The target is a DUF1798 domain-containing protein from Bacillaceae.

Target sequence: MELKEQTETLKKYLDQLKEQYEHNDPPKDKRDKEFFSYVKETTSPIYKLVEDWEENALTAIKQRKANVHPQQVQSTRENLELLLMHSFYIDVKRKRYMELNHSIHYVLDQLQREITD

Starting minibinder sequence: SIERVALILLSLSPRERRKYRRIVRRIIRYFFGFFEAVAEGDEAGAEEYEAEIESLGEQLEELVESQ

A model of the two together, with the target as the first chain:
């Protein structure tokens, strides 16, 4: 999957995660096996995409095909993984969730603009 | 982008950014540990990871809100 497509797919996942956050409370029993299976199945492809996206983004930066600081990419991978957790498990105030969401979008938007063909 | 947001993360000093990343990396590692403990039926391990995540989350919130 190309870096541009990976980045667009991540943005679609961010919308889905936001819907999950806005429409669901964290479970009272975080160890409920049915909920755990749901989260694992839902997040597994996202975790994989984030890992692959980070690798491809860092490679593109090293090849000077994207003008984004490598630390922003690494922080965004970490912020994406944190957002995944907050979307399902940890109750966090909407302000904090949206700040995290916006910081991730900022870097993804910058990367999409800076990728050279 | 939806907006050019003055993100709290961008306003952190270099030292604060390093601390933020260190805390976040540990939270993520413990969250995967929690997942593994639940899958293995390790109730004590899962409880320990959950407590550590909560403690680290408080540290992260304090760091971000001090801005």
């Amino acid at each position: 999957m190309e870096l541009k497509e990976q980045t667009e797919t991540l943005k679609k996942y961010l919308d889905q995660l936001k819907e999950q956050y806005e429409h669901n409370d964290p479970p009272k029993d975080k160890r409920d096996k049915e909920f755990f299976s749901y989260v694992k199945e839902t997040t597994s492809p996202i975790y994989k995409l984030v890992e692959d996206w980070e690798e491809n983004a860092l490679t593109a930066i090293k090849q000077r095909k994207a003008n984004v600081h490598p630390q922003q990419v690494q922080s965004t991978r970490e912020n994406l993984e944190l957002l995944l957790m907050h979307s399902f498990y940890i109750d966090v105030k909407r302000k904090r969730y949206m700040e995290l969401n916006h910081s991730i979008h900022y870097v993804l938007d910058q990367l999409q603009r800076e990728i050279t063909d | 982008s939806i907006e050019r947001v003055a993100l709290i993360l961008l306003s952190l000093s270099p030292r604060e950014r390093r601390k933020y990343r260190r805390i976040v990396r540990r939270i993520i590692r413990y969250f995967f540990g929690f997942f593994e403990a639940v899958a293995e039926g390790d109730e004590a391990g899962a409880e320990e990871y959950e407590a550590e995540i909560e403690s680290l989350g408080e540290q992260l919130e304090e760091l971000v809100e001090s801005q």

Every structure and binding outcome described here was computed, and none was measured.

The first candidate was S1T, at the binder's N-terminus. After this edit, the binder was predicted to hold the target about as tightly as the parent sequence did. Neither serine nor threonine made lasting contact with the target, so the extra methyl group had little to act on. A distant salt bridge from binder E50 to target R31 disappeared at no apparent cost. The edit was not kept.

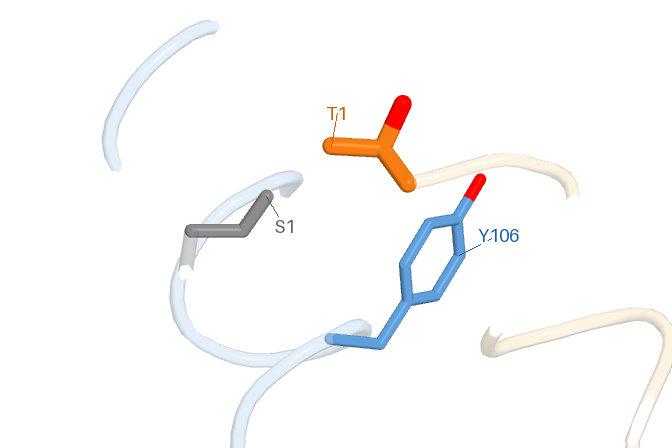
S1T near target Y106, with the old binder laid onto the new pose, the old side chain gray, the new one orange and target residues blue. Only one of the repeated predictions is pictured each time, with dashes for its possible hydrogen bonds; the text follows the consensus of the predictions, so the two can differ.

The sequence containing I2T, in the binder's first helix, was predicted to bind far more tightly. Neither the hydrophobic isoleucine nor the smaller, polar threonine engaged the target consistently. Elsewhere, binder F35 gained contact with target K40, and binder E50 lost its salt bridge to target R31. These changes did not explain so large a gain. This candidate became the parent sequence.

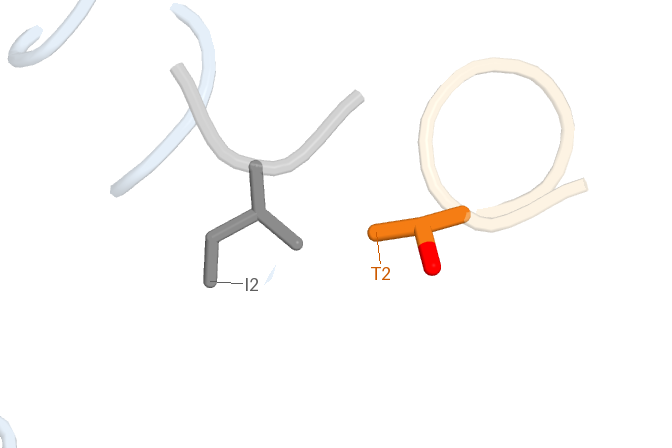
I2T, with the old binder laid onto the new pose and no target residue near enough to draw.

Once A39M was made in the second helix, the modelled interaction was weakened. Alanine had rested against target F36, and methionine reached both F36 and K33. The binder's first helix also gained contacts, but binder I27, F34 and F35 lost theirs with target L82, Y89 and V39, respectively. The longer side chain may have disturbed the hydrophobic packing along its own helix. The parent sequence was retained.

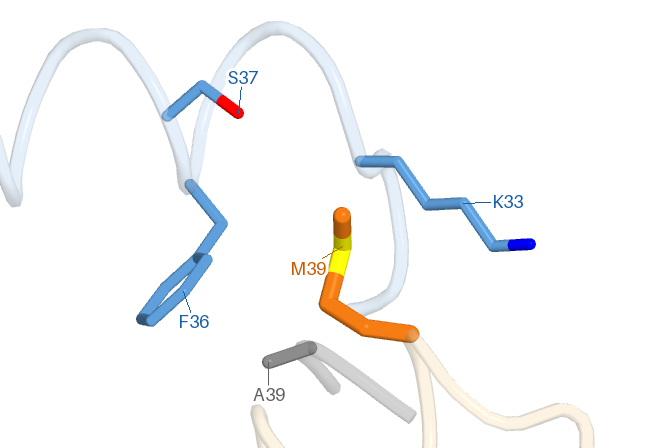
A39M beside target K33, F36 and S37.

The next candidate, A39F, was classed by the prediction as affinity-reducing. Phenylalanine gave up alanine's contact with target F36 and formed a backbone hydrogen bond to target K33. Several binder residues picked up target R31, but binder I27 and F34 again parted from target L82 and Y89. The losses shared with methionine suggested that position 39 had little room for bulk. Alanine stayed.

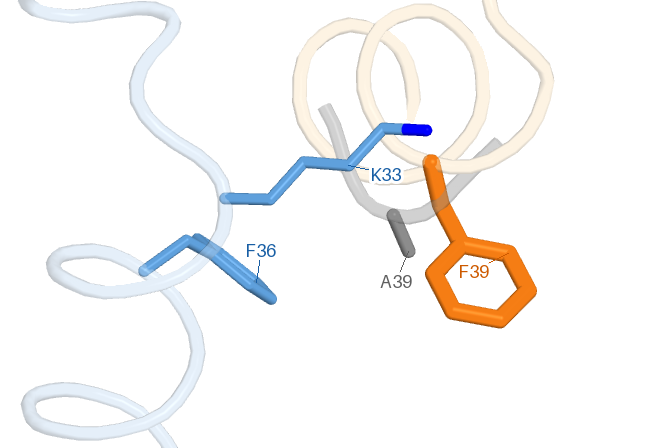
A39F beside target K33 and F36.

With R21Q in the second helix, the target was expected to be held equally tightly. Arginine had formed a salt bridge with target E78, whereas the shorter, neutral glutamine only grazed target Q71, S75 and E78. That charge pair therefore seemed dispensable in this parent sequence, as salt bridges exposed to water often are. The edit was not carried forward.

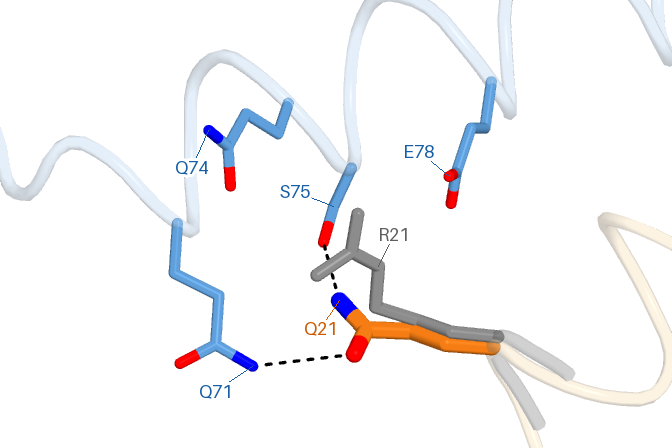
R21Q among target Q71, Q74, S75 and E78.

After F32L, also in the second helix, the binder was predicted to hold the target far more loosely than the parent sequence did. Phenylalanine had lain against target Y47. With leucine, no reliable binding arrangement emerged, so its contacts could not be read. Leucine is hydrophobic too, but it lacks a broad, flat ring, and that ring was plausibly an anchor against the tyrosine. Phenylalanine was retained.

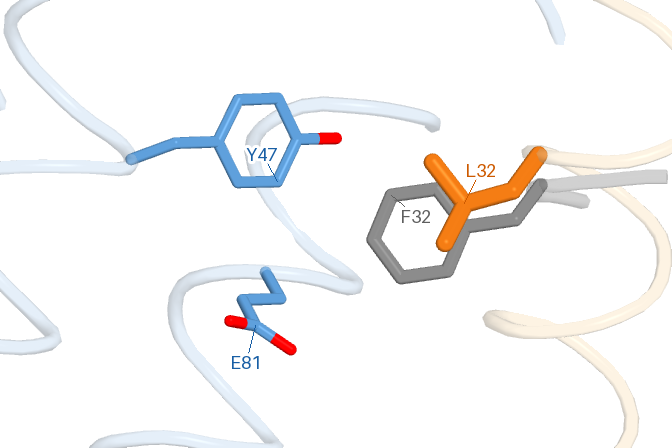
F32L near target Y47 and E81.

The sequence containing V38A, late in the second helix, bound more loosely in the prediction. Valine had leaned on the ring of target F36, while alanine touched target R31 instead. Binder F35 also lost target K40, and binder R25 lost a salt bridge to target E78. Removing two methyl groups probably left the target's aromatic ring less well covered, and new first-helix contact with target Q72 did not compensate. The edit was dropped.

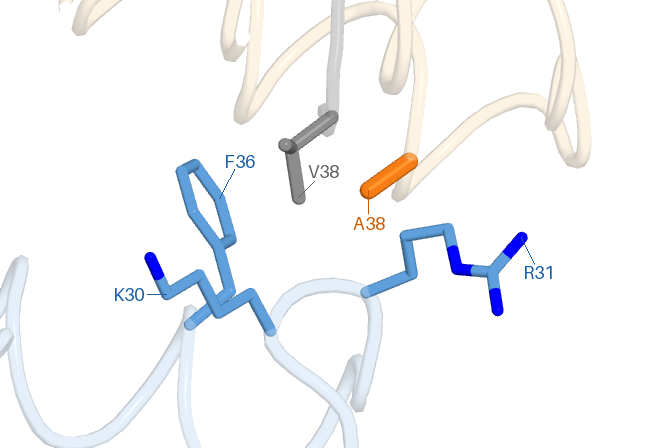
V38A near target K30, R31 and F36.

Once F35L was made in the second helix, the computed interaction was strengthened. Phenylalanine had contacted target F36, V39, K40 and Y89, and leucine kept all but Y89. The binder settled into a different position, where its F34 reached target F36, its E36 formed a salt bridge with target K40, and its Y20 met target E78. Some contacts went, including that of binder A39 with target F36. The smaller side chain may have let its neighbours seat better. This candidate became the parent sequence.

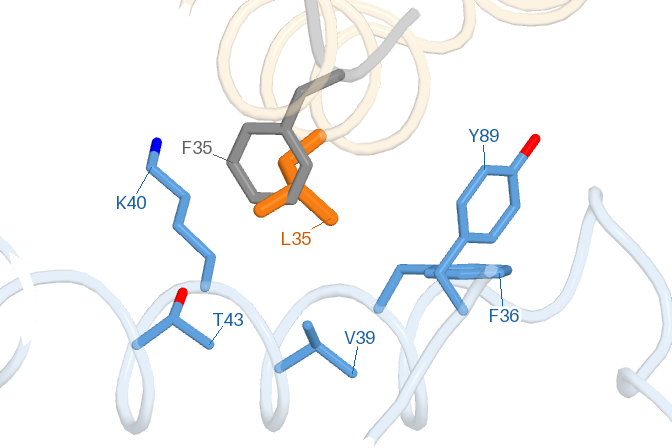
F35L among target F36, V39, K40, T43 and Y89.

E50D, in the third helix, was classed as affinity-neutral in the prediction. Like glutamate, aspartate lay against target K30 and Y89, forming a salt bridge with the lysine and a hydrogen bond with the tyrosine. The carboxylate evidently reached both partners from a chain one carbon shorter. A few added contacts elsewhere brought no clear benefit, and the parent sequence stood.

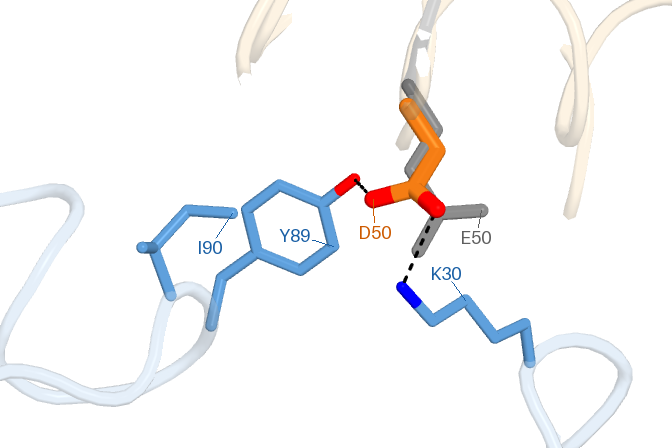
E50D beside target K30, Y89 and I90.

With R4I in the first helix, the target was expected to be held far more weakly. Neither side chain had a persistent partner on the target. Yet far from the edit, the binder lost the contacts of F34 with target F36 and of L35 and E36 with target K40, while gaining others around target R31. Replacing a charged, helix-friendly residue with a hydrophobic, β-branched one may have affected the binder's own structure, but the contacts did not establish a cause. Arginine stayed.

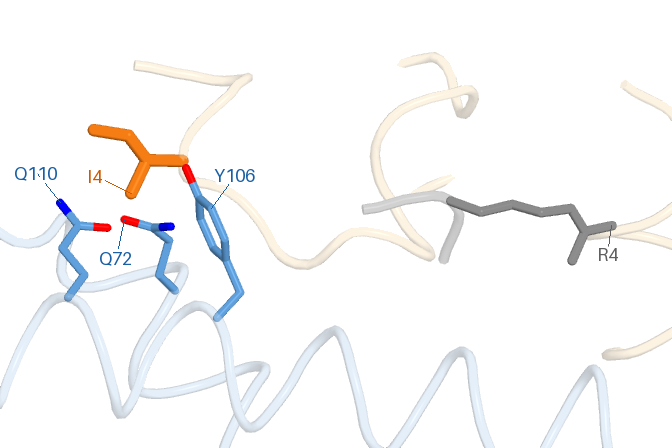
R4I near target Q72, Y106 and Q110, with the old binder laid onto the new pose.

After L35I, the binder was predicted to grip the target far more loosely than the parent sequence did. Isoleucine touched the same target residues as leucine: F36, V39 and K40. However, the binder moved, its Y20 and R21 lost packing against target E78, and its T2 left target H102. Since leucine had outdone both phenylalanine and its own isomer, shape seemed decisive here. Isoleucine branches next to the backbone, which may have forced a poorer fit. Leucine was retained.

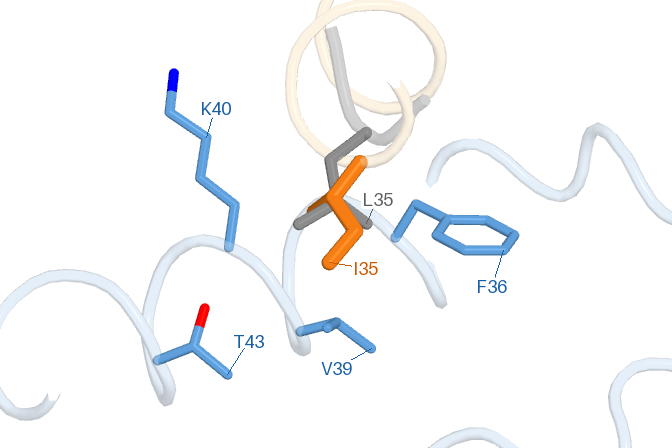
L35I among target F36, V39, K40 and T43.

The sequence containing R21Y was predicted to bind far more loosely. Arginine had lain along target E78 and paired with its charge, whereas tyrosine rested against target S75 and hydrogen-bonded to target N79. The binder was displaced, with its Y20 leaving target E78 and its F34 leaving target F36. Because glutamine had been tolerated in an earlier parent sequence, the bulky, rigid ring was a likelier cause than the missing charge. The edit was discarded.

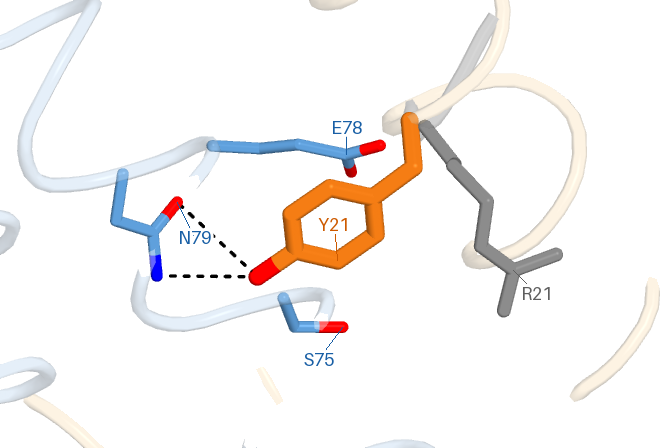
R21Y near target S75, E78 and N79, with the old binder laid onto the new pose.

Once Y20H was made in the second helix, the modelled interaction grew stronger. Tyrosine had touched target E78 while hydrogen-bonding to target N79. Histidine kept the contact with E78 and directed a hydrogen bond to that residue instead, and binder L10 gained contact with target Q71. The compact imidazole ring can donate a hydrogen bond to a carboxylate, which plausibly suited this acidic spot. This candidate became the parent sequence.

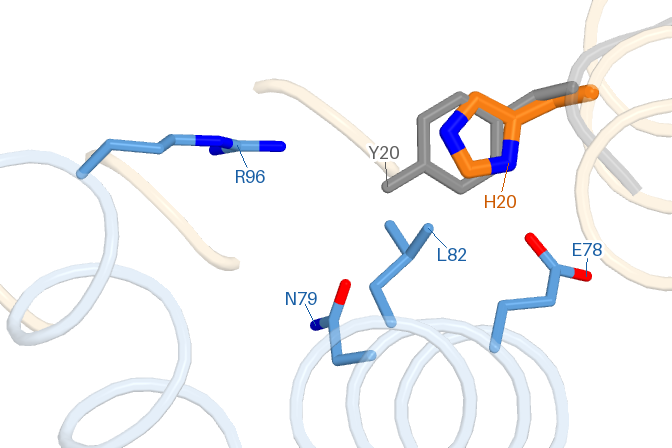
Y20H among target E78, N79, L82 and R96.

I53V, in the third helix, was classed by the prediction as strongly affinity-reducing. Isoleucine had nestled against target M85 and I90, but valine, one carbon smaller, maintained neither contact. The binder reoriented, and its first helix traded target H102, Y106 and Q71 for L82, H86 and V92. Isoleucine's extra reach into this hydrophobic patch probably helped hold the whole binder in place. It was retained.

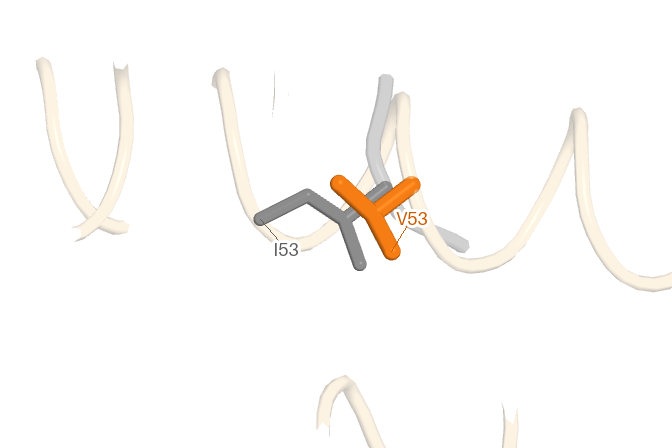
I53V, with the old binder laid onto the new pose and no target residue near enough to draw.

With L10M in the first helix, the target was expected to be held just as tightly. Leucine had touched target Q71 and Q72, while the more flexible methionine found no stable partner. Hydrophobic contact with these polar side chains apparently contributed little. The parent sequence was unchanged.

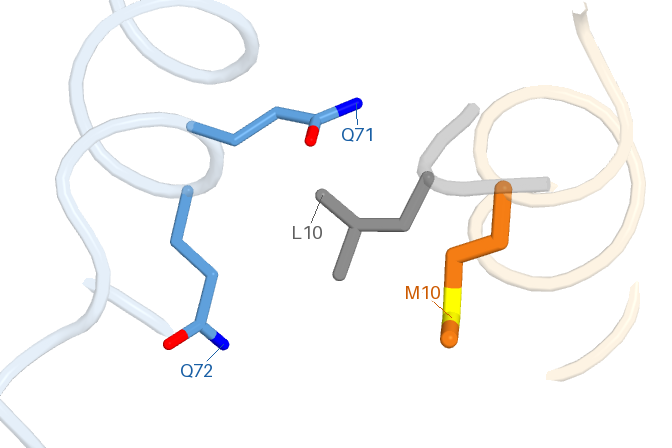
L10M near target Q71 and Q72.

After E43D, in the third helix, the binder was predicted to hold the target about as tightly as the parent sequence did. Glutamate had formed a salt bridge with target R31, which the shorter aspartate only brushed. Binder V38 gained contact with that arginine. Either this offset the loss, or a charge pair with a target loop had been worth little. The edit was not adopted.

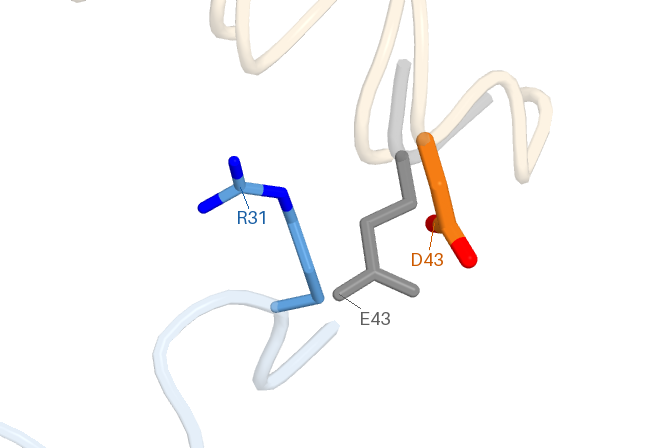
E43D beside target R31.

The sequence containing V24Y, in the middle of the second helix, bound far more loosely in the prediction. Valine had fitted among target E78, E81 and L82, whereas tyrosine touched only E78. The binder changed position, and its T2, E3 and L10 lost target H102, Y106 and Q71. The large ring probably could not enter the space valine had filled and pushed the helix aside. Valine stayed.

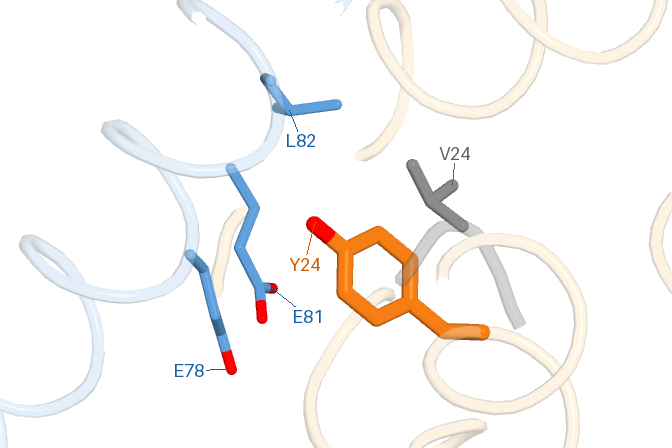
V24Y near target E78, E81 and L82, with the old binder laid onto the new pose.

The best design overall carried I2T, F35L and Y20H. It had a confidently modelled interface and was predicted to bind far more tightly than the starting minibinder.

Final sequence: STERVALILLSLSPRERRKHRRIVRRIIRYFFGFLEAVAEGDEAGAEEYEAEIESLGEQLEELVESQ

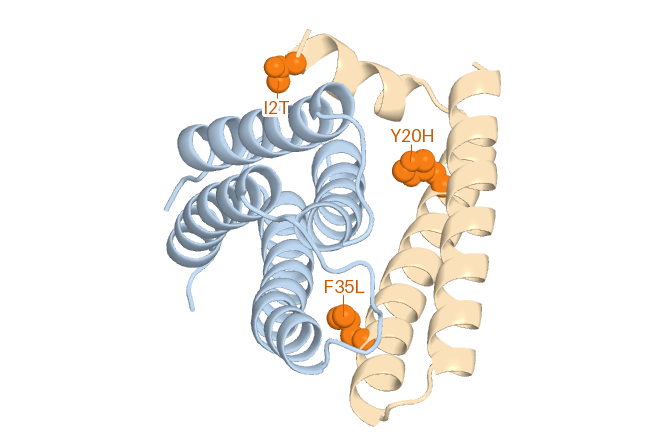
The whole final complex, with the target pale blue, the binder pale orange and the side chains that differ from the start shown as orange spheres.

The predictions favored a binder whose second helix laid closely fitted hydrophobic side chains along the target. They preferred aromatic F32 against target Y47, leucine at 35 against target F36, V39 and K40, valine at 38 against target F36, and compact V24 among target E78, E81 and L82. Binder I27, I28, F31 and F34 completed this face around target Y47, L82, M85 and Y89, though they were never varied. From the third helix, I53 appeared to need its full length to reach target M85 and I90.

Among polar positions, the predictions favored histidine at binder position 20, hydrogen-bonded to target E78, and accepted either acidic residue at 50, facing target K30 and Y89. The salt bridges from binder positions 21 and 43 appeared dispensable. In the first helix, threonine at 2 and arginine at 4 were preferred for reasons the contacts left unclear.

The predictions argued against large side chains at binder positions 24 and 39, tyrosine at 21, isoleucine at 4 or 35, and trimming the side chains at 32, 38 or 53. Matching each side chain's size and shape to its site appeared to matter more than adding contacts.